# Designing a minibinder against a bacterial UspA domain-containing protein

Target sequence: MADIHPFISGRDAMYKSILLAAALQQWERYSVHALAAREVAAALAPHAKQLHVLSVYENDSARLPSSGLPAEMAAKLREQLIQETDRLMTEKLSEYVAPLVSQGVPVSKILRLGSPRHVIVEVASELEADLLVIGSHSKRGLFDIALGDTARHVSAHAPCMVLMVAPKK

Starting binder sequence: MSKKEKKLREANSLLLLAAILKSGSQERAKALIEAIQNGDDEDDEEIEKEIEEIEKELVETAKKQAAQ

Folding the sequences together gives this model.
Amino acid sequence: MADIHPFISGRDAMYKSILLAAALQQWERYSVHALAAREVAAALAPHAKQLHVLSVYENDSARLPSSGLPAEMAAKLREQLIQETDRLMTEKLSEYVAPLVSQGVPVSKILRLGSPRHVIVEVASELEADLLVIGSHSKRGLFDIALGDTARHVSAHAPCMVLMVAPKK
Amino acid sequence: MSKKEKKLREANSLLLLAAILKSGSQERAKALIEAIQNGDDEDDEEIEKEIEEIEKELVETAKKQAAQ
């Protein structure tokens, strides 16, 4: 069977499933890394059958006061805080994704609670992503100047090609 | 994580808790978040004191509502 064709039409996607993973925070504007990664994903989207956008937030973002509420009350309030955090992060993710929706490819949004470095690898595997796009962390001097822990772990363990995006100067 | 980011996480938790409890401290928590965002990444005794005061008020509010 001869499946090789020298010119592939715009209908034949180069990627079946692209996963864009972005760290988003409720209280701040998007990081330059998150914006740069979204720009790259936008450029790639026309060449993909599906784009998935994942944000992972950590469990400790919904901490209760340390002053010792009764256990039953603390459990109820913690559940409500988790629900409210999820609602706000869902809104943040929707705003982040909005510019990607106009690219003419299906875009899904995925929000997870957990450890970013582990969850990103897990989701990439579950989705059978053939490309994972992430922002790299780059700091010098008094700040961390190596790849962030998430980027380092993901590049070592991802089940697919990883494109790490650094923001332009 | 920077000191500023840690303070923002804590202040944001207070804001969410205030909203859940429908507490007047909600406006105070919003102002706190703005103050942290506009400040530098240093220890700030006033910020830490404000966090503690809001937390204390919210815990007391939660206890009063549970007694209803």

All structures here are modelled, and every effect on binding is a prediction drawn from them, not a measurement.

## Design 1: V59M/A62L

Both swaps lie in binder helix 3. V59 rests against target loop residues S67 and L69, while A62 only grazes L69, M73 and L77.

Computed binding goes down, so the starting binder remains the parent sequence, on which new swaps are made. M59 moves to target P65, L62 meets L77, and the binder shifts, losing hydrogen bonds from its Q37 and E55 to the target backbone. The larger side chains may not fit the original arrangement.

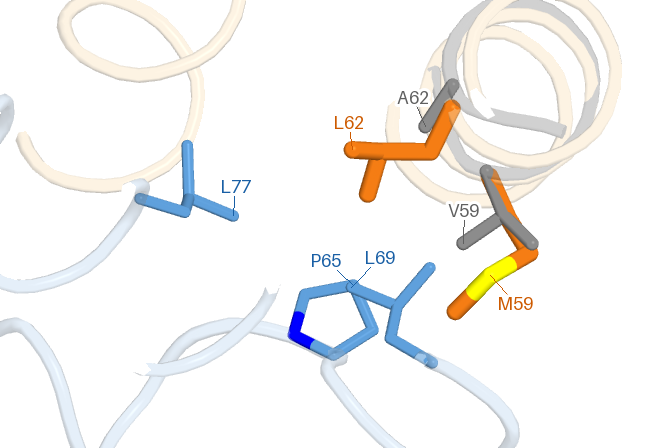
V59M/A62L near target P65, L69 and L77, with the old binder overlaid on the new pose; old side chains are gray, new ones orange and target residues blue. In every panel, a dashed line is a polar contact in that particular model; the description keeps to bonds found in a majority of the models.

## Design 2: L8A/R9K/E55R

In binder helix 1, L8 and R9 lie against target W27, and R9 forms a salt bridge with D60. Binder E55 touches P65 and hydrogen-bonds to the S66 backbone.

This design is a poorer predicted binder. K9 pairs with target E58 and D60, and R55 stays on P65 without the hydrogen bond. Neither K9 nor A8, now against L142, covers W27. Exposing that ring may be costly, though no swap is isolated.

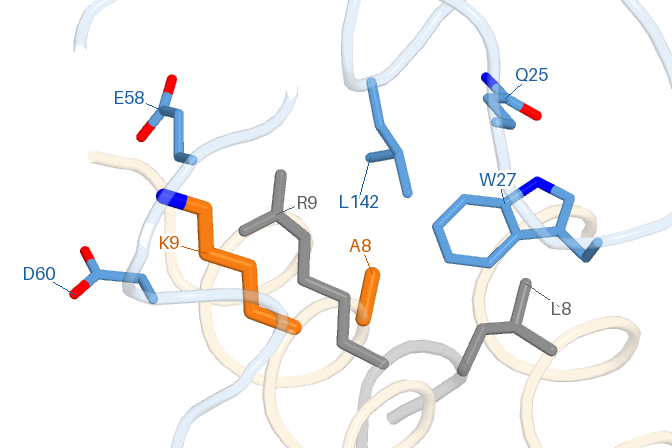
R9K and L8A with target W27, E58, D60 and L142.

## Design 3: L17E

Binder L17, in helix 1, sits against target P65 and L77.

The swap is predicted to weaken binding greatly. The model cannot place the binder reliably, so no new contacts can be described. Burying a carboxylate among nonpolar side chains, without a compensating charge, is the likely problem.

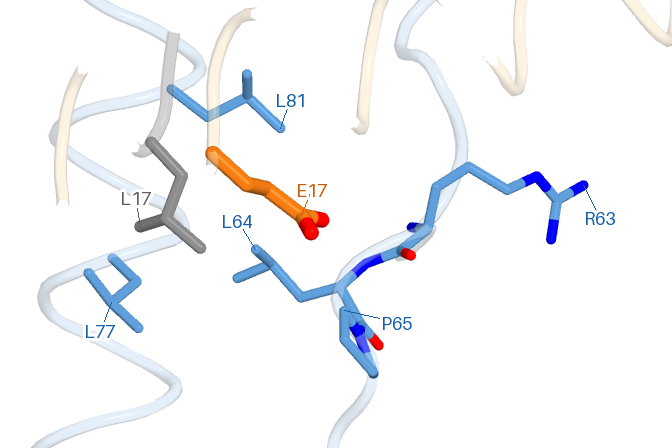
L17E with target L64, P65, L77 and L81.

## Design 4: K6E/I33L

Neither binder K6, in helix 1, nor I33, in helix 2, makes a consistent target contact.

The modelled interface improves, and this becomes the parent sequence. L33 reaches target W27, while E6 has no regular partner. Elsewhere, binder L17 gains L64 and binder V59 and K63 meet G68, although E55 loses its hydrogen bond. Extra cover on the tryptophan could help, but the swaps share the credit.

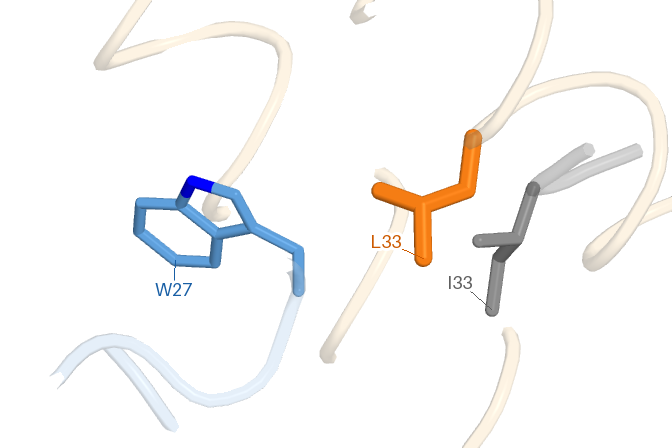
I33L beside target W27.

## Design 5: N12L

Binder N12, in helix 1, lies against target Q26 and W27 and hydrogen-bonds to Q26.

The design comes out behind in the prediction. L12 still touches Q26 but loses both W27 and the hydrogen bond. Leucine is similar in size to asparagine, so this site probably values the polar amide.

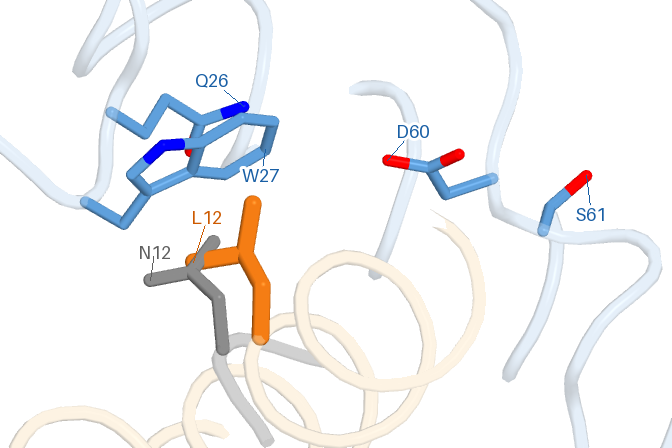
N12L with target Q26, W27, D60 and S61.

## Design 6: G24K/E48D/E55K

Binder G24, in helix 2, and E48, in helix 3, have no lasting target contacts. E55 rests on target P65.

Computed binding goes up, and all three swaps join the parent sequence. K24 and D48 find no partners, and K55 stays on P65. Binder R9 settles closer against target D60, while the G68 contacts disappear. These changes do not explain the gain, though added positive charge might suit the target's nearby acidic residues.

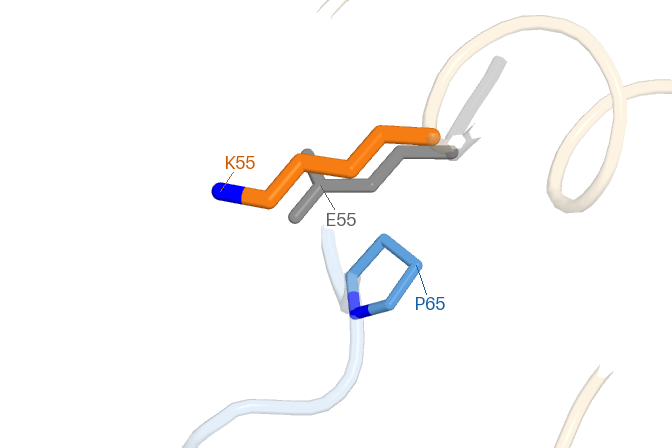
E55K beside target P65.

## Design 7: S13V

Binder S13, in helix 1, makes only glancing contact with target D60, R63, L64 and L81.

This swap is predicted to strengthen binding and is carried forward. V13 fits snugly against those same residues, and neighboring binder L14 gains P65. Valine probably fills a hollow that serine leaves partly empty, presenting nonpolar surface to the target leucines.

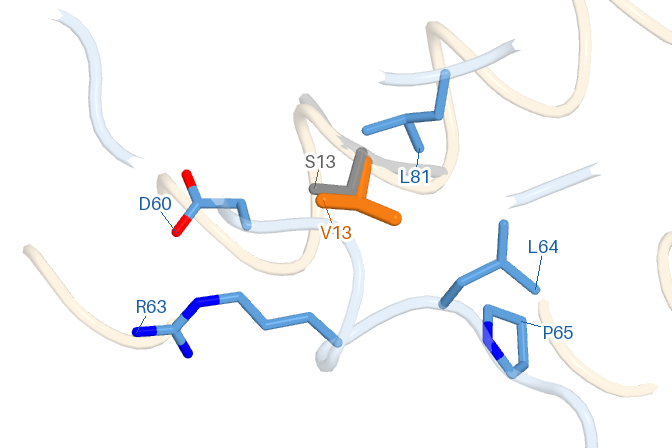
S13V among target D60, R63, L64, P65 and L81.

## Design 8: E6R/L8R/L16Q

In the current parent sequence, E6 forms a salt bridge with target R63, L8 covers W27, and L16 leans on L81. All three belong to binder helix 1.

The modelled interface deteriorates. R6 loses the bridge, R8 pairs with target E28, and Q16 hydrogen-bonds to Q26 and W27 while touching L81 and E84. Meanwhile, binder R9 leaves W27 and V13 leaves L81. The new polar bonds apparently fail to repay the disturbed packing.

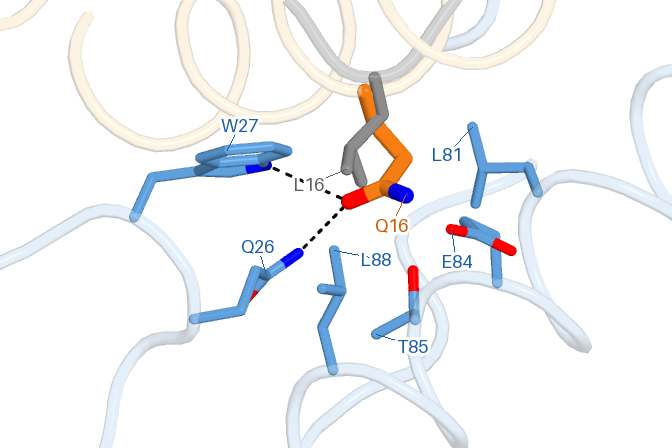
L16Q with target Q26, W27, L81 and E84.

## Design 9: R9S/V13A/Q37E

Binder R9 touches target W27 and R63 and forms salt bridges with E58 and D60. V13 occupies the hollow by L64 and L81. Q37, in helix 2, lies on W27 and hydrogen-bonds to its backbone.

Computed binding goes down sharply. S9 and A13 hardly reach the target, and E37 gives up the hydrogen bond to sit beside negatively charged E28. Lost salt bridges, lost packing and repulsion could all contribute.

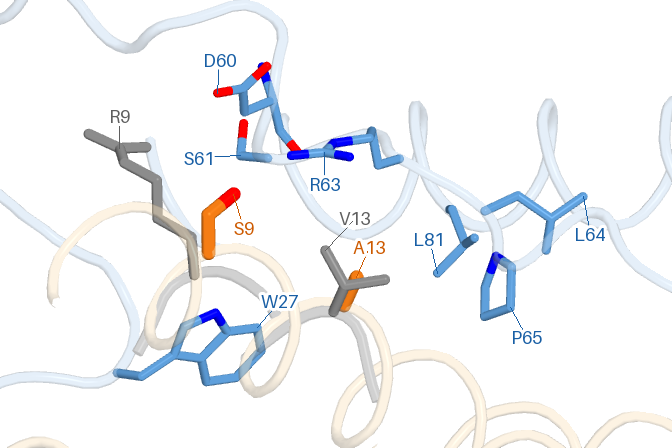
R9S and V13A with target W27, D60, R63, L64 and L81.

## Design 10: V13E

Binder V13 is nestled against target D60, R63, L64 and L81.

The result is a far poorer predicted binder. E13 only brushes D60, S61 and R63. Binder L8 and R9 lose W27, and the bridge from binder E6 to R63 breaks. A long, charged side chain seems ill suited to a partly nonpolar hollow bordered by an aspartate.

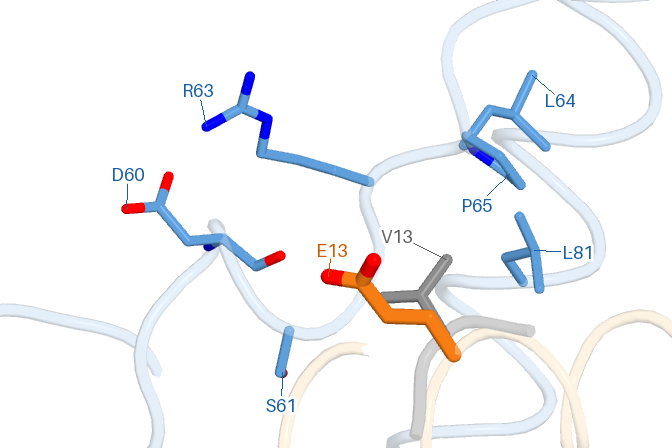
V13E with target D60, S61, R63, L64 and L81.

## Design 11: R9K

Binder R9 lies against target W27 and pairs with E58 and D60, despite the nearby positive charge of R63.

Computed binding is about unchanged, and the parent sequence keeps arginine. K9 holds W27 and the E58 bridge but loses D60. A long, positive side chain appears sufficient, which hints that the other swaps account for the decline in design 2.

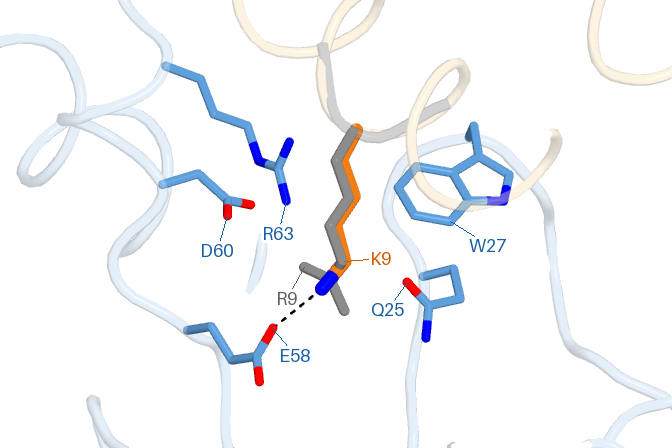
R9K with target W27, E58, D60 and R63.

## Design 12: K4R/L33F/K63Y

Binder K4, in helix 1, has no steady partner. L33 touches target W27, and K63, in helix 3, touches G68.

Together the swaps are predicted to weaken binding. R4 remains unengaged, F33 meets target W27 and E28, and Y63 moves to P70. W27 trades binder L8 and R9 for L15 and L16. The bulky phenylalanine may rearrange this loop, although its effect is not isolated.

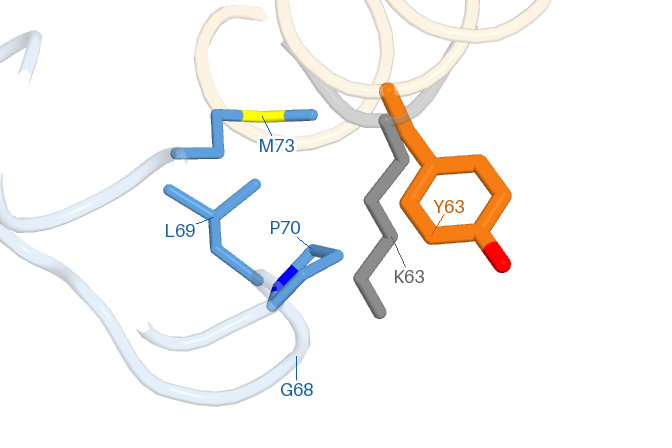
K63Y with target G68, L69, P70 and M73.

## Design 13: M1L

Binder M1, at the start of the chain, skims target R63.

The prediction hardly moves, and the swap is not kept. L1 is just as peripheral, so this position probably contributes little.

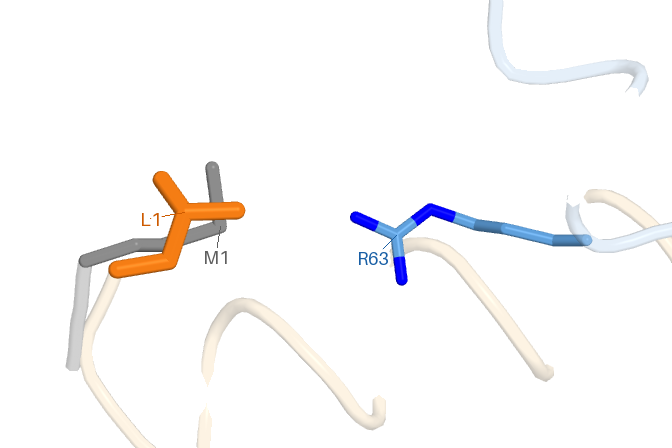
M1L near target R63.

## Design 14: L33I

Binder L33 rests on target W27.

This design comes out level with the parent sequence in the prediction, and leucine stays. I33 scarcely touches the ring, suggesting that this contact is dispensable here and may not explain the gain in design 4.

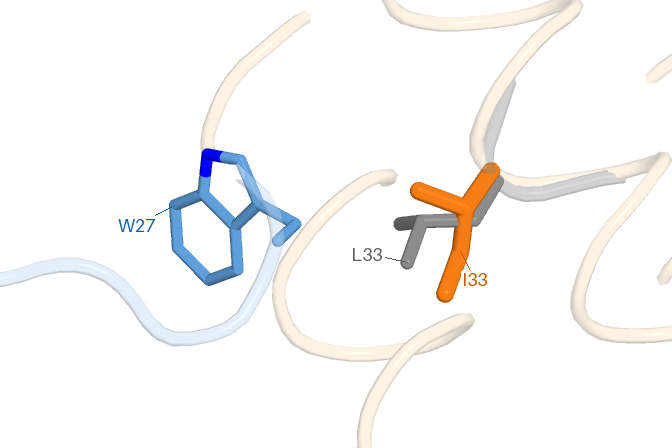
L33I beside target W27.

## Design 15: E6Q/L33V/A66W

Binder E6 pairs with target R63, L33 touches W27, and A66, late in helix 3, touches M73.

The modelled interface is neither better nor worse, so the parent sequence stands. Q6 loses the salt bridge, V33 keeps W27, and W66 spreads over target E72 and M73, while binder A62 loses L69. These positions may be tolerant, or gains and losses may cancel.

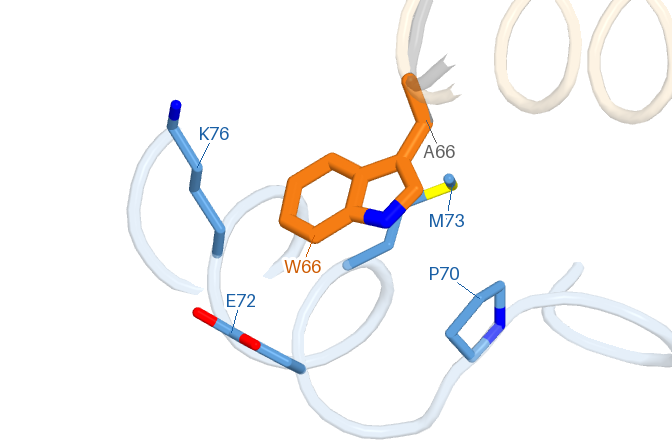
A66W with target P70, E72, M73 and K76.

## Design 16: L8M/L16N

Binder L8 covers target W27, and L16 contacts L81.

The pair comes out behind in the prediction. M8 turns to target E28. N16 retains L81 and hydrogen-bonds to Q26, W27 and T85, but binder R9 no longer lies against W27 or D60. As in design 8, an amide at position 16 accompanies a rearrangement around W27. Both designs also change L8, so either position could be responsible.

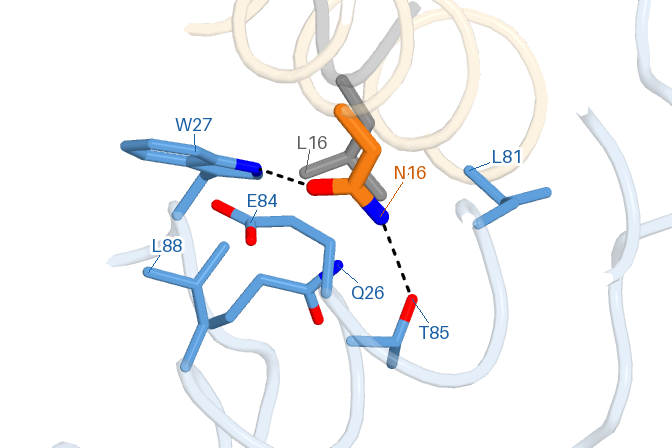
L16N with target Q26, W27, L81 and T85.

## Design 17: I20Y/V59L/A62W

Binder I20, in helix 1, touches target Q80 and L81. V59 sits on P65 and L69, and A62 on L69 and M73.

The modelled interface deteriorates badly. Y20 exchanges L81 for E84, and L59 makes only faint contact. W62 reaches M73, K76 and L77 and hydrogen-bonds to Q80, but the binder shifts and its L8 and R9 leave W27. As in design 1, added bulk probably pushes the helices out of position.

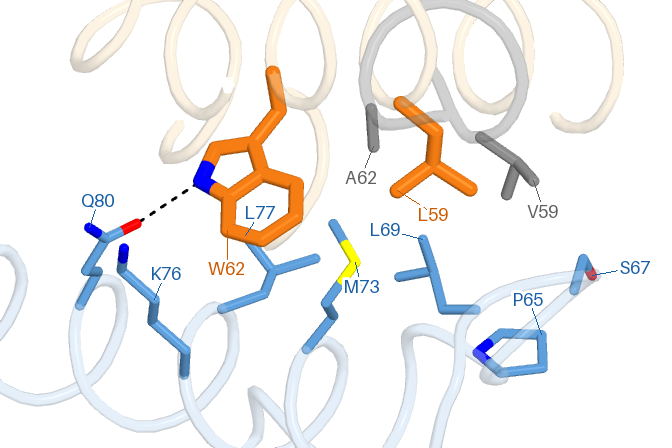
A62W and V59L with target P65, L69, M73, K76, L77 and Q80.

## Design 18: R9Y/I20L

Binder R9 combines contact with target W27 and salt bridges to E58 and D60. I20 lies against Q80 and L81.

Computed binding goes down. Y9 keeps W27 and R63 and hydrogen-bonds to Q25, but neutral tyrosine cannot form the salt bridges. Because L20 keeps isoleucine's partners, the lost charge is the likelier cause.

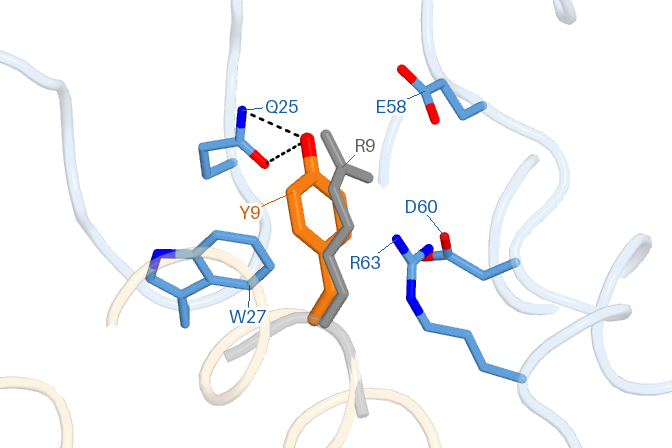
R9Y with target Q25, W27, E58, D60 and R63.

## Design 19: V13I/L33I/K55E

Binder V13 contacts target D60, R63, L64 and L81, while L33 touches W27 and K55 touches P65.

This combination is a poorer predicted binder. I13 loses L81, I33 only grazes W27, and E55 remains on P65. Binder L17 also loses L64. Since L33I alone makes little difference, the likely causes are a slightly oversized residue at 13, the charge reversal at 55, or both.

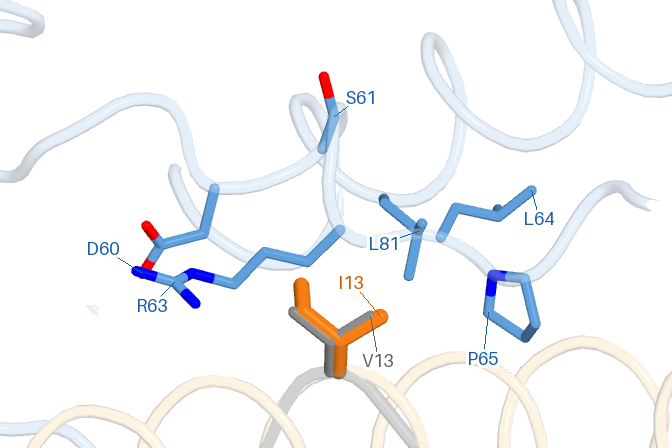
V13I among target D60, R63, L64, P65 and L81.

## What the predictions favor

The best sequence is design 7, which carries K6E/S13V/G24K/I33L/E48D/E55K. It is a far better predicted binder than the start, and its interface is modelled with confidence.

Final binder sequence: MSKKEEKLREANVLLLLAAILKSKSQERAKALLEAIQNGDDEDDEEIDKEIEEIKKELVETAKKQAAQ

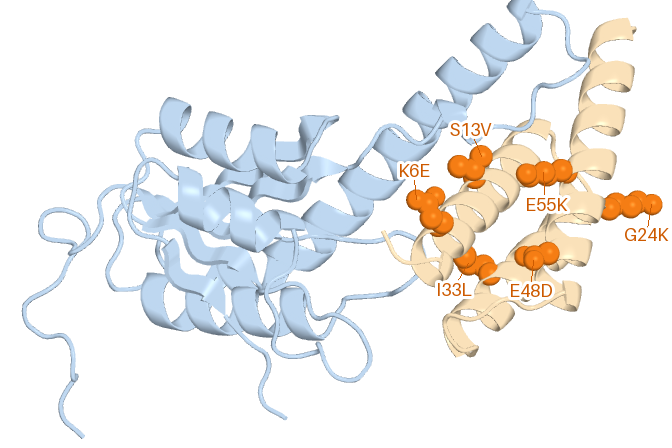
The final complex, with the target pale blue, the binder pale orange and side chains that differ from the start as orange spheres.

Binder helix 1 carries most of the interface. The predictions favor valine at 13, in the hollow by target L64 and L81, and leucine at 17, against L64, P65 and L77. Glutamate at either position is strongly disfavored. Binder L16 and I20 extend this nonpolar surface over target L81.

Around target W27, the models favor a long, positive residue at binder position 9 that also reaches E58, and asparagine over leucine at 12, beside Q26. Binder L8 and Q37 seem worth keeping on W27, though neither is changed alone. Position 33 appears to accept leucine, isoleucine or valine.

In binder helix 3, the predictions favor compact V59 and A62 against target P65, L69 and M73, and tentatively lysine at 55. They argue against enlarging 59 and 62 together, placing an acid near target E28, and adding hydrogen bonds at the expense of the existing packing around W27.